The target was an arsenite methyltransferase from the Parcubacteria group, possibly a single domain of it.

Target sequence: MFTDPQKNIEALGLAPGMHVADLGAGSGFYVLEAAKRVGDSGRVYAVDVQKDLLQKIKNRAGLEHLFNIEVIWGNVEKIGGTKLKEGSMDLVIASNILFQVEAKNDFIGEAKRILKPKGRVFLIDWSDSFGGMGPAKEAVVLPKDARRLFEAGGFVFEREIKAGDHHYGLVFKKI

Starting minibinder: GKEEWLKYLKGIGLSFVKLIKENGGKYQEDVDFIVEDMEYEVRKTQKGNPKRLSEEELREVMREVRELMEEELKK

All structures here were predicted, and every verdict on binding was computed from them rather than measured.

## Step 1: F16Q, E29L, F33W, E41Q

Binder Phe16 lay against target Met1, Pro5 and Phe29, and binder Phe33 against target Ser27, Phe29, Leu32 and Arg60; both glutamates only grazed the target. Together, the swaps improved predicted binding, and this design became the reference.

Trp33 kept the old ring's neighbors and added a hydrogen bond to the target's Ser27 backbone, a plausible gain from its indole NH. Gln41 settled against target Phe2, Gln16 retained only Met1, and Leu29 found no lasting partner.

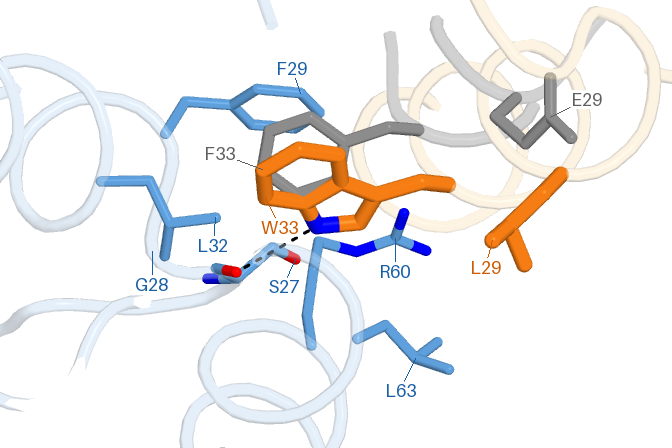
F33W and E29L near target Ser27, Phe29 and Arg60, with old side chains gray, new ones orange and target residues blue. Only one of the repeated predictions is pictured each time, with dashes for its possible hydrogen bonds; the text counts only contacts that most of the models share.

## Step 2: W33F, D37E, Y40F, R52K

Binder Trp33 hydrogen-bonded to target Ser27, Asp37 to Ser27 and the Met1 backbone, and Tyr40 to Gln50; Arg52 had no regular partner. With these swaps, the modelled grip was far looser than the reference's.

Both phenylalanines still packed, but could not hydrogen-bond, and the longer Glu37 kept Ser27 while losing the Met1 bond. Those polar losses probably added up.

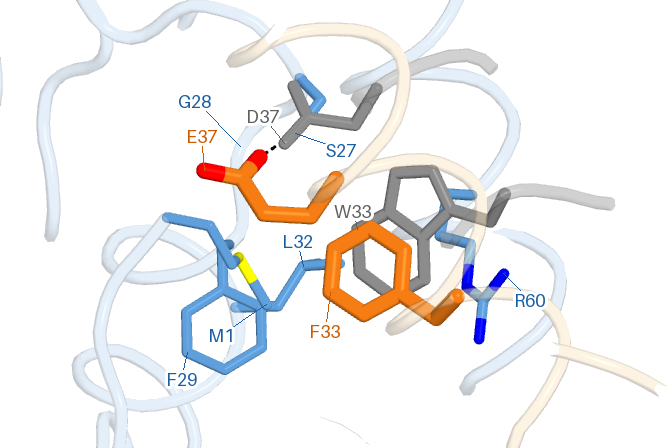
W33F and D37E beside target Met1, Ser27 and Phe29.

## Step 3: S15D, L29F

Binder Ser15 brushed target Asp4, while Leu29 made no consistent contact. The pair appeared neutral in the prediction, and the reference stayed.

Asp15 had no stable partner, and the new ring met target Pro5, Phe29 and Glu33. That extra packing brought no net benefit.

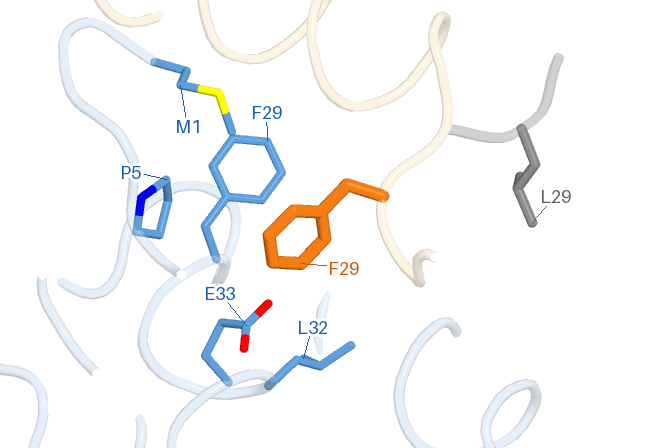
L29F near target Pro5, Phe29 and Glu33, with the old binder laid onto the new pose.

## Step 4: L29K, K51E

Binder Leu29 was still unengaged, and Lys51 skimmed target Gly131 and Gly132. This variant was predicted to bind far more weakly than the reference.

Lys29 made a backbone hydrogen bond with target Arg60, Glu51 held nothing, and binder Trp5 lost target Trp126 and Phe130. Losing that aromatic packing may have mattered, though the contacts do not explain why it happened.

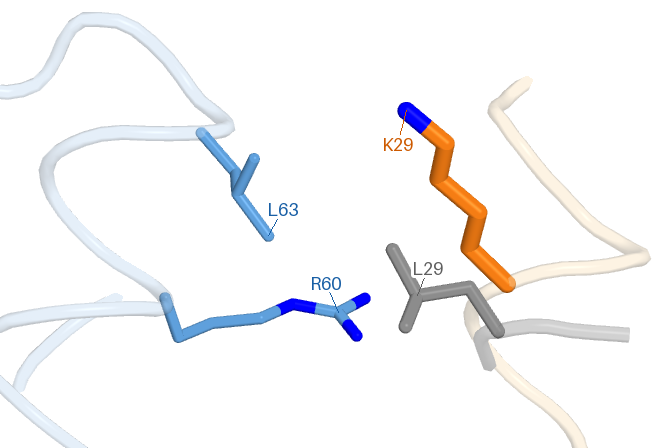
L29K beside target Arg60 and Leu63.

## Step 5: Q16K, K44V, K51S

Binder Gln16 rested on target Met1, and Lys51 was marginal. Lys44 hydrogen-bonded to the target's Asn96 backbone and lay along Gln100. With these swaps, the binder was expected to bind far worse.

No reliable complex emerged. Valine can neither reach as far as lysine nor donate a side-chain hydrogen bond, making K44V a reasonable suspect.

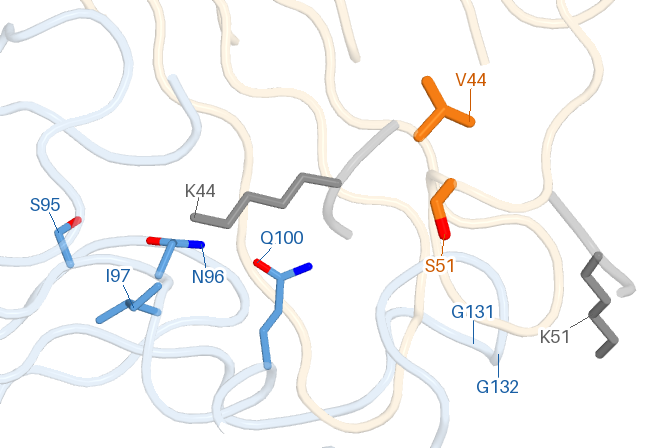
K44V and K51S near target Asn96, Gln100 and Gly132, with the variant laid onto the earlier pose.

## Step 6: Y8Q, Q16E

Binder Tyr8 packed among target Phe2, Phe130 and His166 and hydrogen-bonded to the Phe2 and Asp165 backbones; Gln16 touched Met1. The swaps severely impaired predicted binding.

The model could not place this binder confidently. Glutamine probably replaced a ring poorly in such aromatic surroundings, although the new charge at 16 may have contributed.

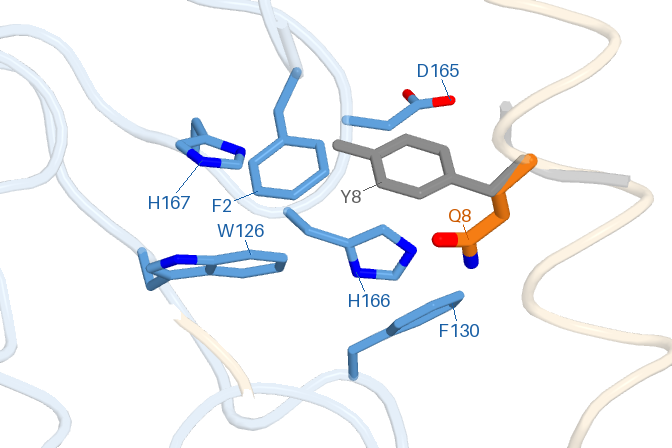
Y8Q among target Phe2, Phe130 and His166, with the variant laid onto the earlier pose.

## Step 7: E4A, V42L, K44G, N49R

Binder Glu4 touched target Met133, Val42 touched Phe2, Lys44 held Asn96, and Asn49 hydrogen-bonded to the Gly132 and Gly134 backbones. The computed grip was much looser than the reference's.

The pose was uncertain. Glycine removed the side chain reaching Asn96 and tends to destabilize helices, while arginine may have been too long to reproduce asparagine's bonds.

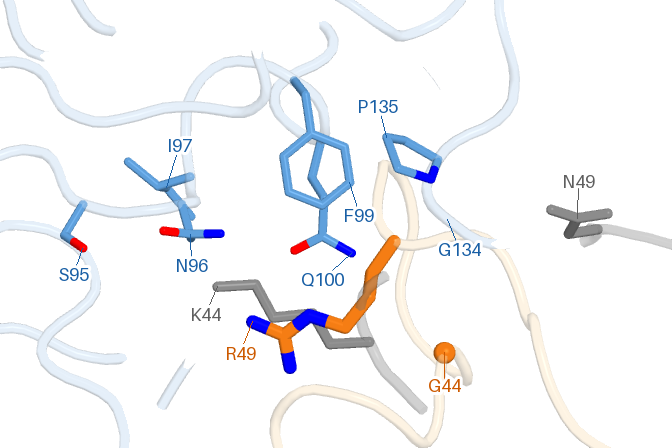
N49R and K44G near target Asn96, Gln100 and Gly134, with the variant laid onto the earlier pose.

## Step 8: G1K, T45N, Q46Y, K51M

Binder Thr45 packed against target Trp126, Gly134 and Pro135, and Gln46 hydrogen-bonded to the Met133 backbone; Gly1 and Lys51 were peripheral. The set appeared to disfavor binding in the model.

Asn45 took over the Met133 bond but lost Trp126, as did binder Trp5. Met51 touched target Gly132, while Lys1 and Tyr46 had no persistent contacts. Poorer packing around the target's Trp126 seemed the likeliest cost.

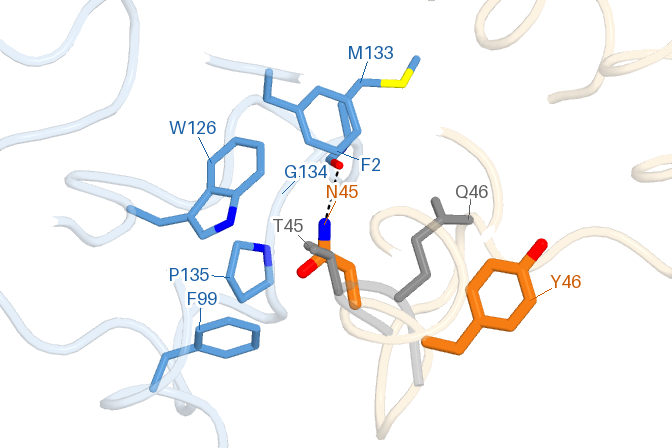
T45N and Q46Y near target Trp126, Met133 and Pro135.

## Step 9: Q16L, L29F, Q41W

Binder Gln16 and Gln41 touched target Met1 and Phe2 respectively, and Leu29 was free. Predicted binding was far weaker than the reference's.

Leu16 reached target Phe2, Pro5 and Phe29, Trp41 met Met1, Asn96, Trp126 and His167, and the ring at 29 grazed Arg60. However, binder Trp5 and Tyr8 both lost target Phe2, suggesting that the added bulk displaced the target's N-terminus.

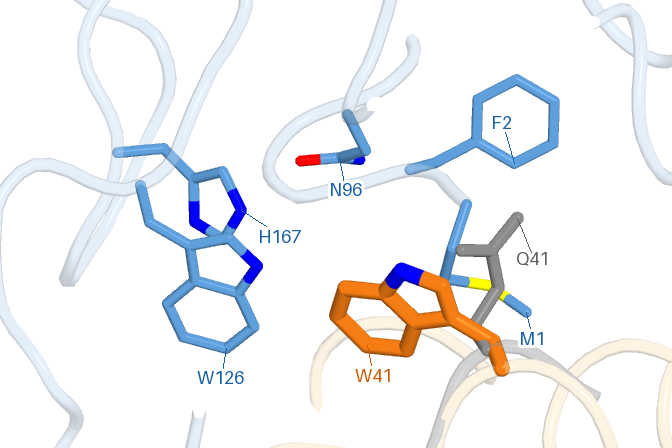
Q41W among target Met1, Phe2, Trp126 and His167.

## Step 10: L29I, I34M, E36K, D37F

Binder Ile34 packed on target Met1 and Phe29, Glu36 formed a salt bridge with Lys56, and Asp37 bonded to Met1 and Ser27; Leu29 was idle. The variant was expected to bind far worse.

No trustworthy pose was found. Phenylalanine could not supply aspartate's hydrogen bonds, and Lys36 would have faced a like charge; either could have hurt.

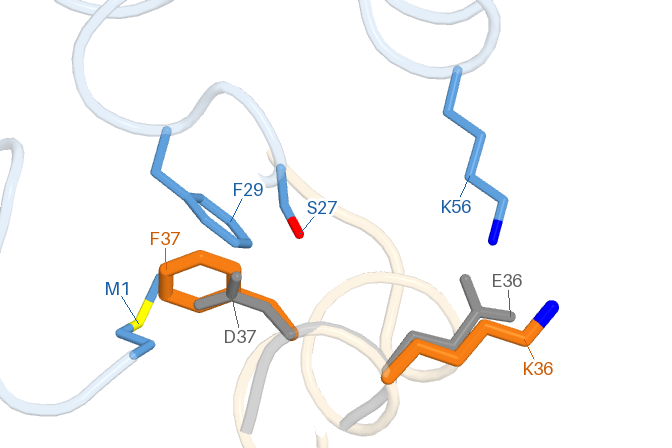
D37F and E36K near target Met1, Ser27 and Lys56, with the variant laid onto the earlier pose.

## Step 11: Y8F, K44R

Binder Tyr8 sat in its aromatic pocket, bonded to the target's Phe2 and Asp165 backbones, and Lys44 bonded to the Asn96 backbone. These swaps improved predicted binding and were carried forward as the new reference.

Phe8 lost the hydrogen bonds but kept the packing, so the hydroxyl seemed dispensable. Arg44 retained target Asn96 and added a bond to Gln100, as its multiple donors allow. Binder Trp5 and Asn23 also gained bonds, to target Met133 and Gln6. Neither swap was tested alone.

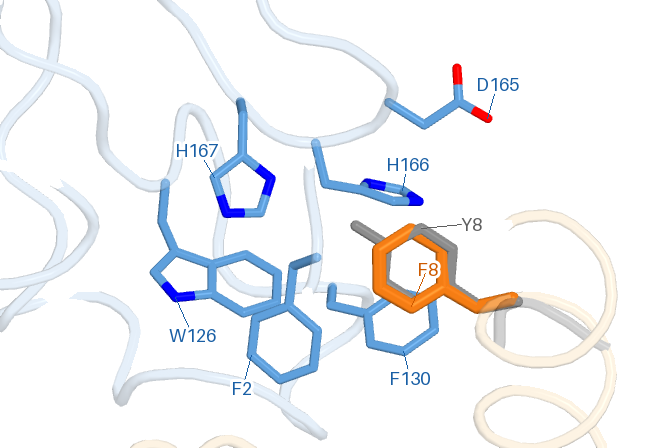
Y8F among target Phe2, Phe130, Asp165 and His166.

## Step 12: E4A, I12L, L19F, E36V

Binder Glu4 touched target Met133, Ile12 packed on Met1 and Phe2, Leu19 met Gln6, and Glu36 now only brushed Lys56. The modelled grip was far looser than the reference's.

With no dependable pose, the cause stayed unclear. Leucine's different branching may have fitted the target's N-terminus poorly, but E4A also featured in step 7.

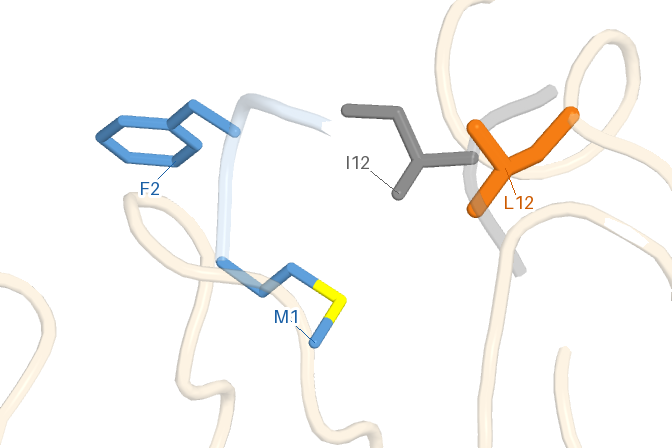
I12L beside target Met1 and Phe2, with the variant laid onto the earlier pose.

## Step 13: F8L, N23E, M38E, R44N

Binder Phe8 packed on target Phe2, Phe130 and His166, Asn23 bonded to Gln6, Met38 grazed the N-terminus, and Arg44 held Asn96 and Gln100. The combination appeared strongly unfavorable in the prediction.

The binder could not be confidently positioned. Leucine lacks the flat ring and asparagine lacks arginine's reach, so both sites may have suffered.

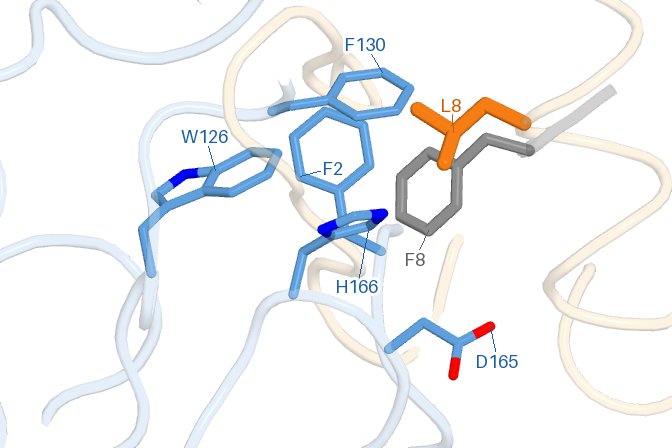
F8L among target Phe2, Phe130 and His166, with the variant laid onto the earlier pose.

## Step 14: G1T, Q16M, Q41L, R44H

Binder Gly1 skimmed target Met133, Gln16 and Gln41 touched Met1 and Phe2, and Arg44 bridged Asn96 and Gln100. This binder was computed to bind far more weakly than the reference.

Its placement was unreliable. Histidine, shorter and mostly uncharged, probably could not stand in for arginine, though the other swaps were not ruled out.

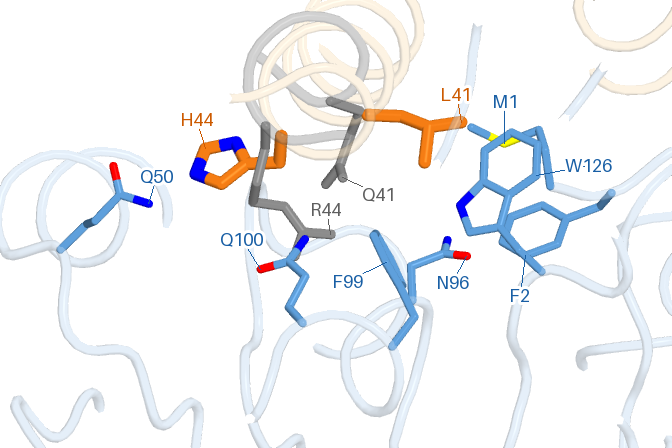
R44H and Q41L near target Phe2, Asn96 and Gln100.

## Step 15: D30N, D37R, R44F, T45D

Binder Asp30 paired with target Arg60, Asp37 bonded to Met1 and Ser27, Arg44 held Asn96 and Gln100, and Thr45 packed near Phe99 and Trp126. Binding was predicted to be far worse.

No convincing complex formed. Each swap changed a charge at a contact site, including putting aspartate against nonpolar rings, so several losses were plausible.

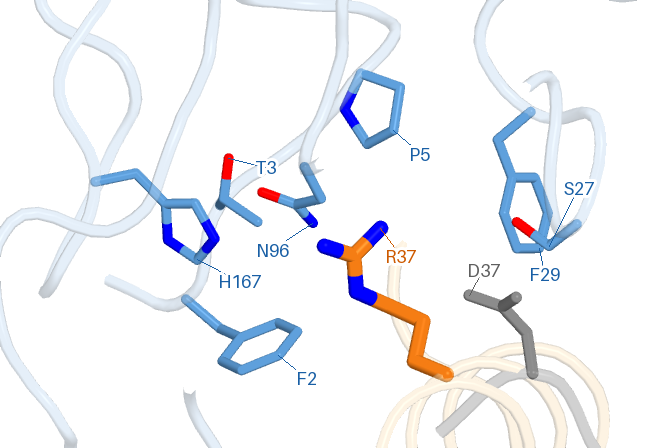
D37R near target Phe2, Ser27 and Phe29.

## Step 16: L19H, Q46T, M62A

Binder Leu19 touched target Gln6, Gln46 bonded to the Met133 backbone, and Met62 had no sustained target contact. The swaps improved predicted binding and were kept.

His19 hydrogen-bonded to target Asp4 while still touching Gln6, and binder Ser15 and Gln16 gained bonds to Asp4 and Gln6 respectively. Thr46 packed on target Gly134, and Ala62 stayed unengaged. The new polar network may have outweighed the bonds lost at binder positions 5, 23 and 46.

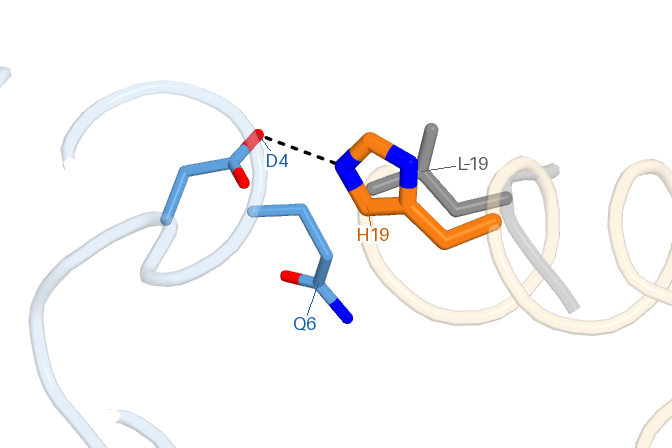
L19H beside target Asp4 and Gln6.

## What the target wants

The step 16 design was best overall, with a confidently modelled interface and far better predicted binding than the start. It carried F16Q, E29L, F33W, E41Q, Y8F, K44R, L19H, Q46T and M62A.

Final sequence: GKEEWLKFLKGIGLSQVKHIKENGGKYQLDVDWIVEDMEYQVRRTTKGNPKRLSEEELREVAREVRELMEEELKK

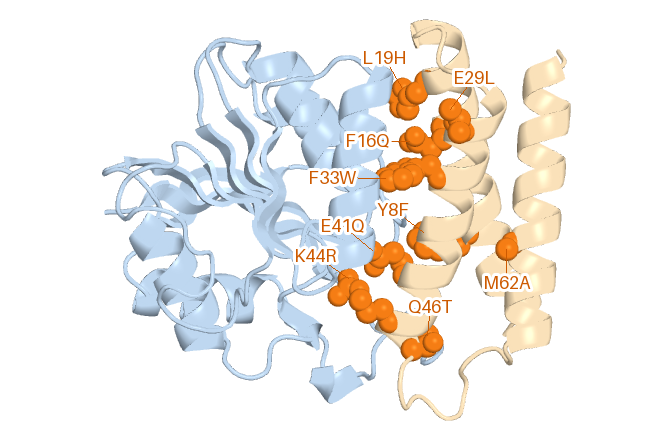
The final complex, with the target pale blue, the binder pale orange and side chains changed from the start as orange spheres.

Because swaps came in groups, single-position preferences remain inferences. On the binder's first helix, the predictions favor aromatic rings at 5 and 8 against target Phe2 and Phe130, Ile12 against the target's N-terminus, and polar residues at 15, 16 and 19 facing target Asp4 and Gln6.

On the second helix, they favor Asp30 opposite target Arg60, Trp33 and a short acid at 37 around target Ser27, and Tyr40 reaching target Gln50. Position 44 appears to need a long, positive donor for target Asn96 and Gln100, with arginine in the best design. Binder Thr45 suits target Trp126, and Asn49 the backbone of the neighboring glycine-rich loop.

The predictions argue against removing the ring at 8, replacing Asp37, shortening or neutralizing 44, and crowding target Phe2 with bulk at 16 and 41.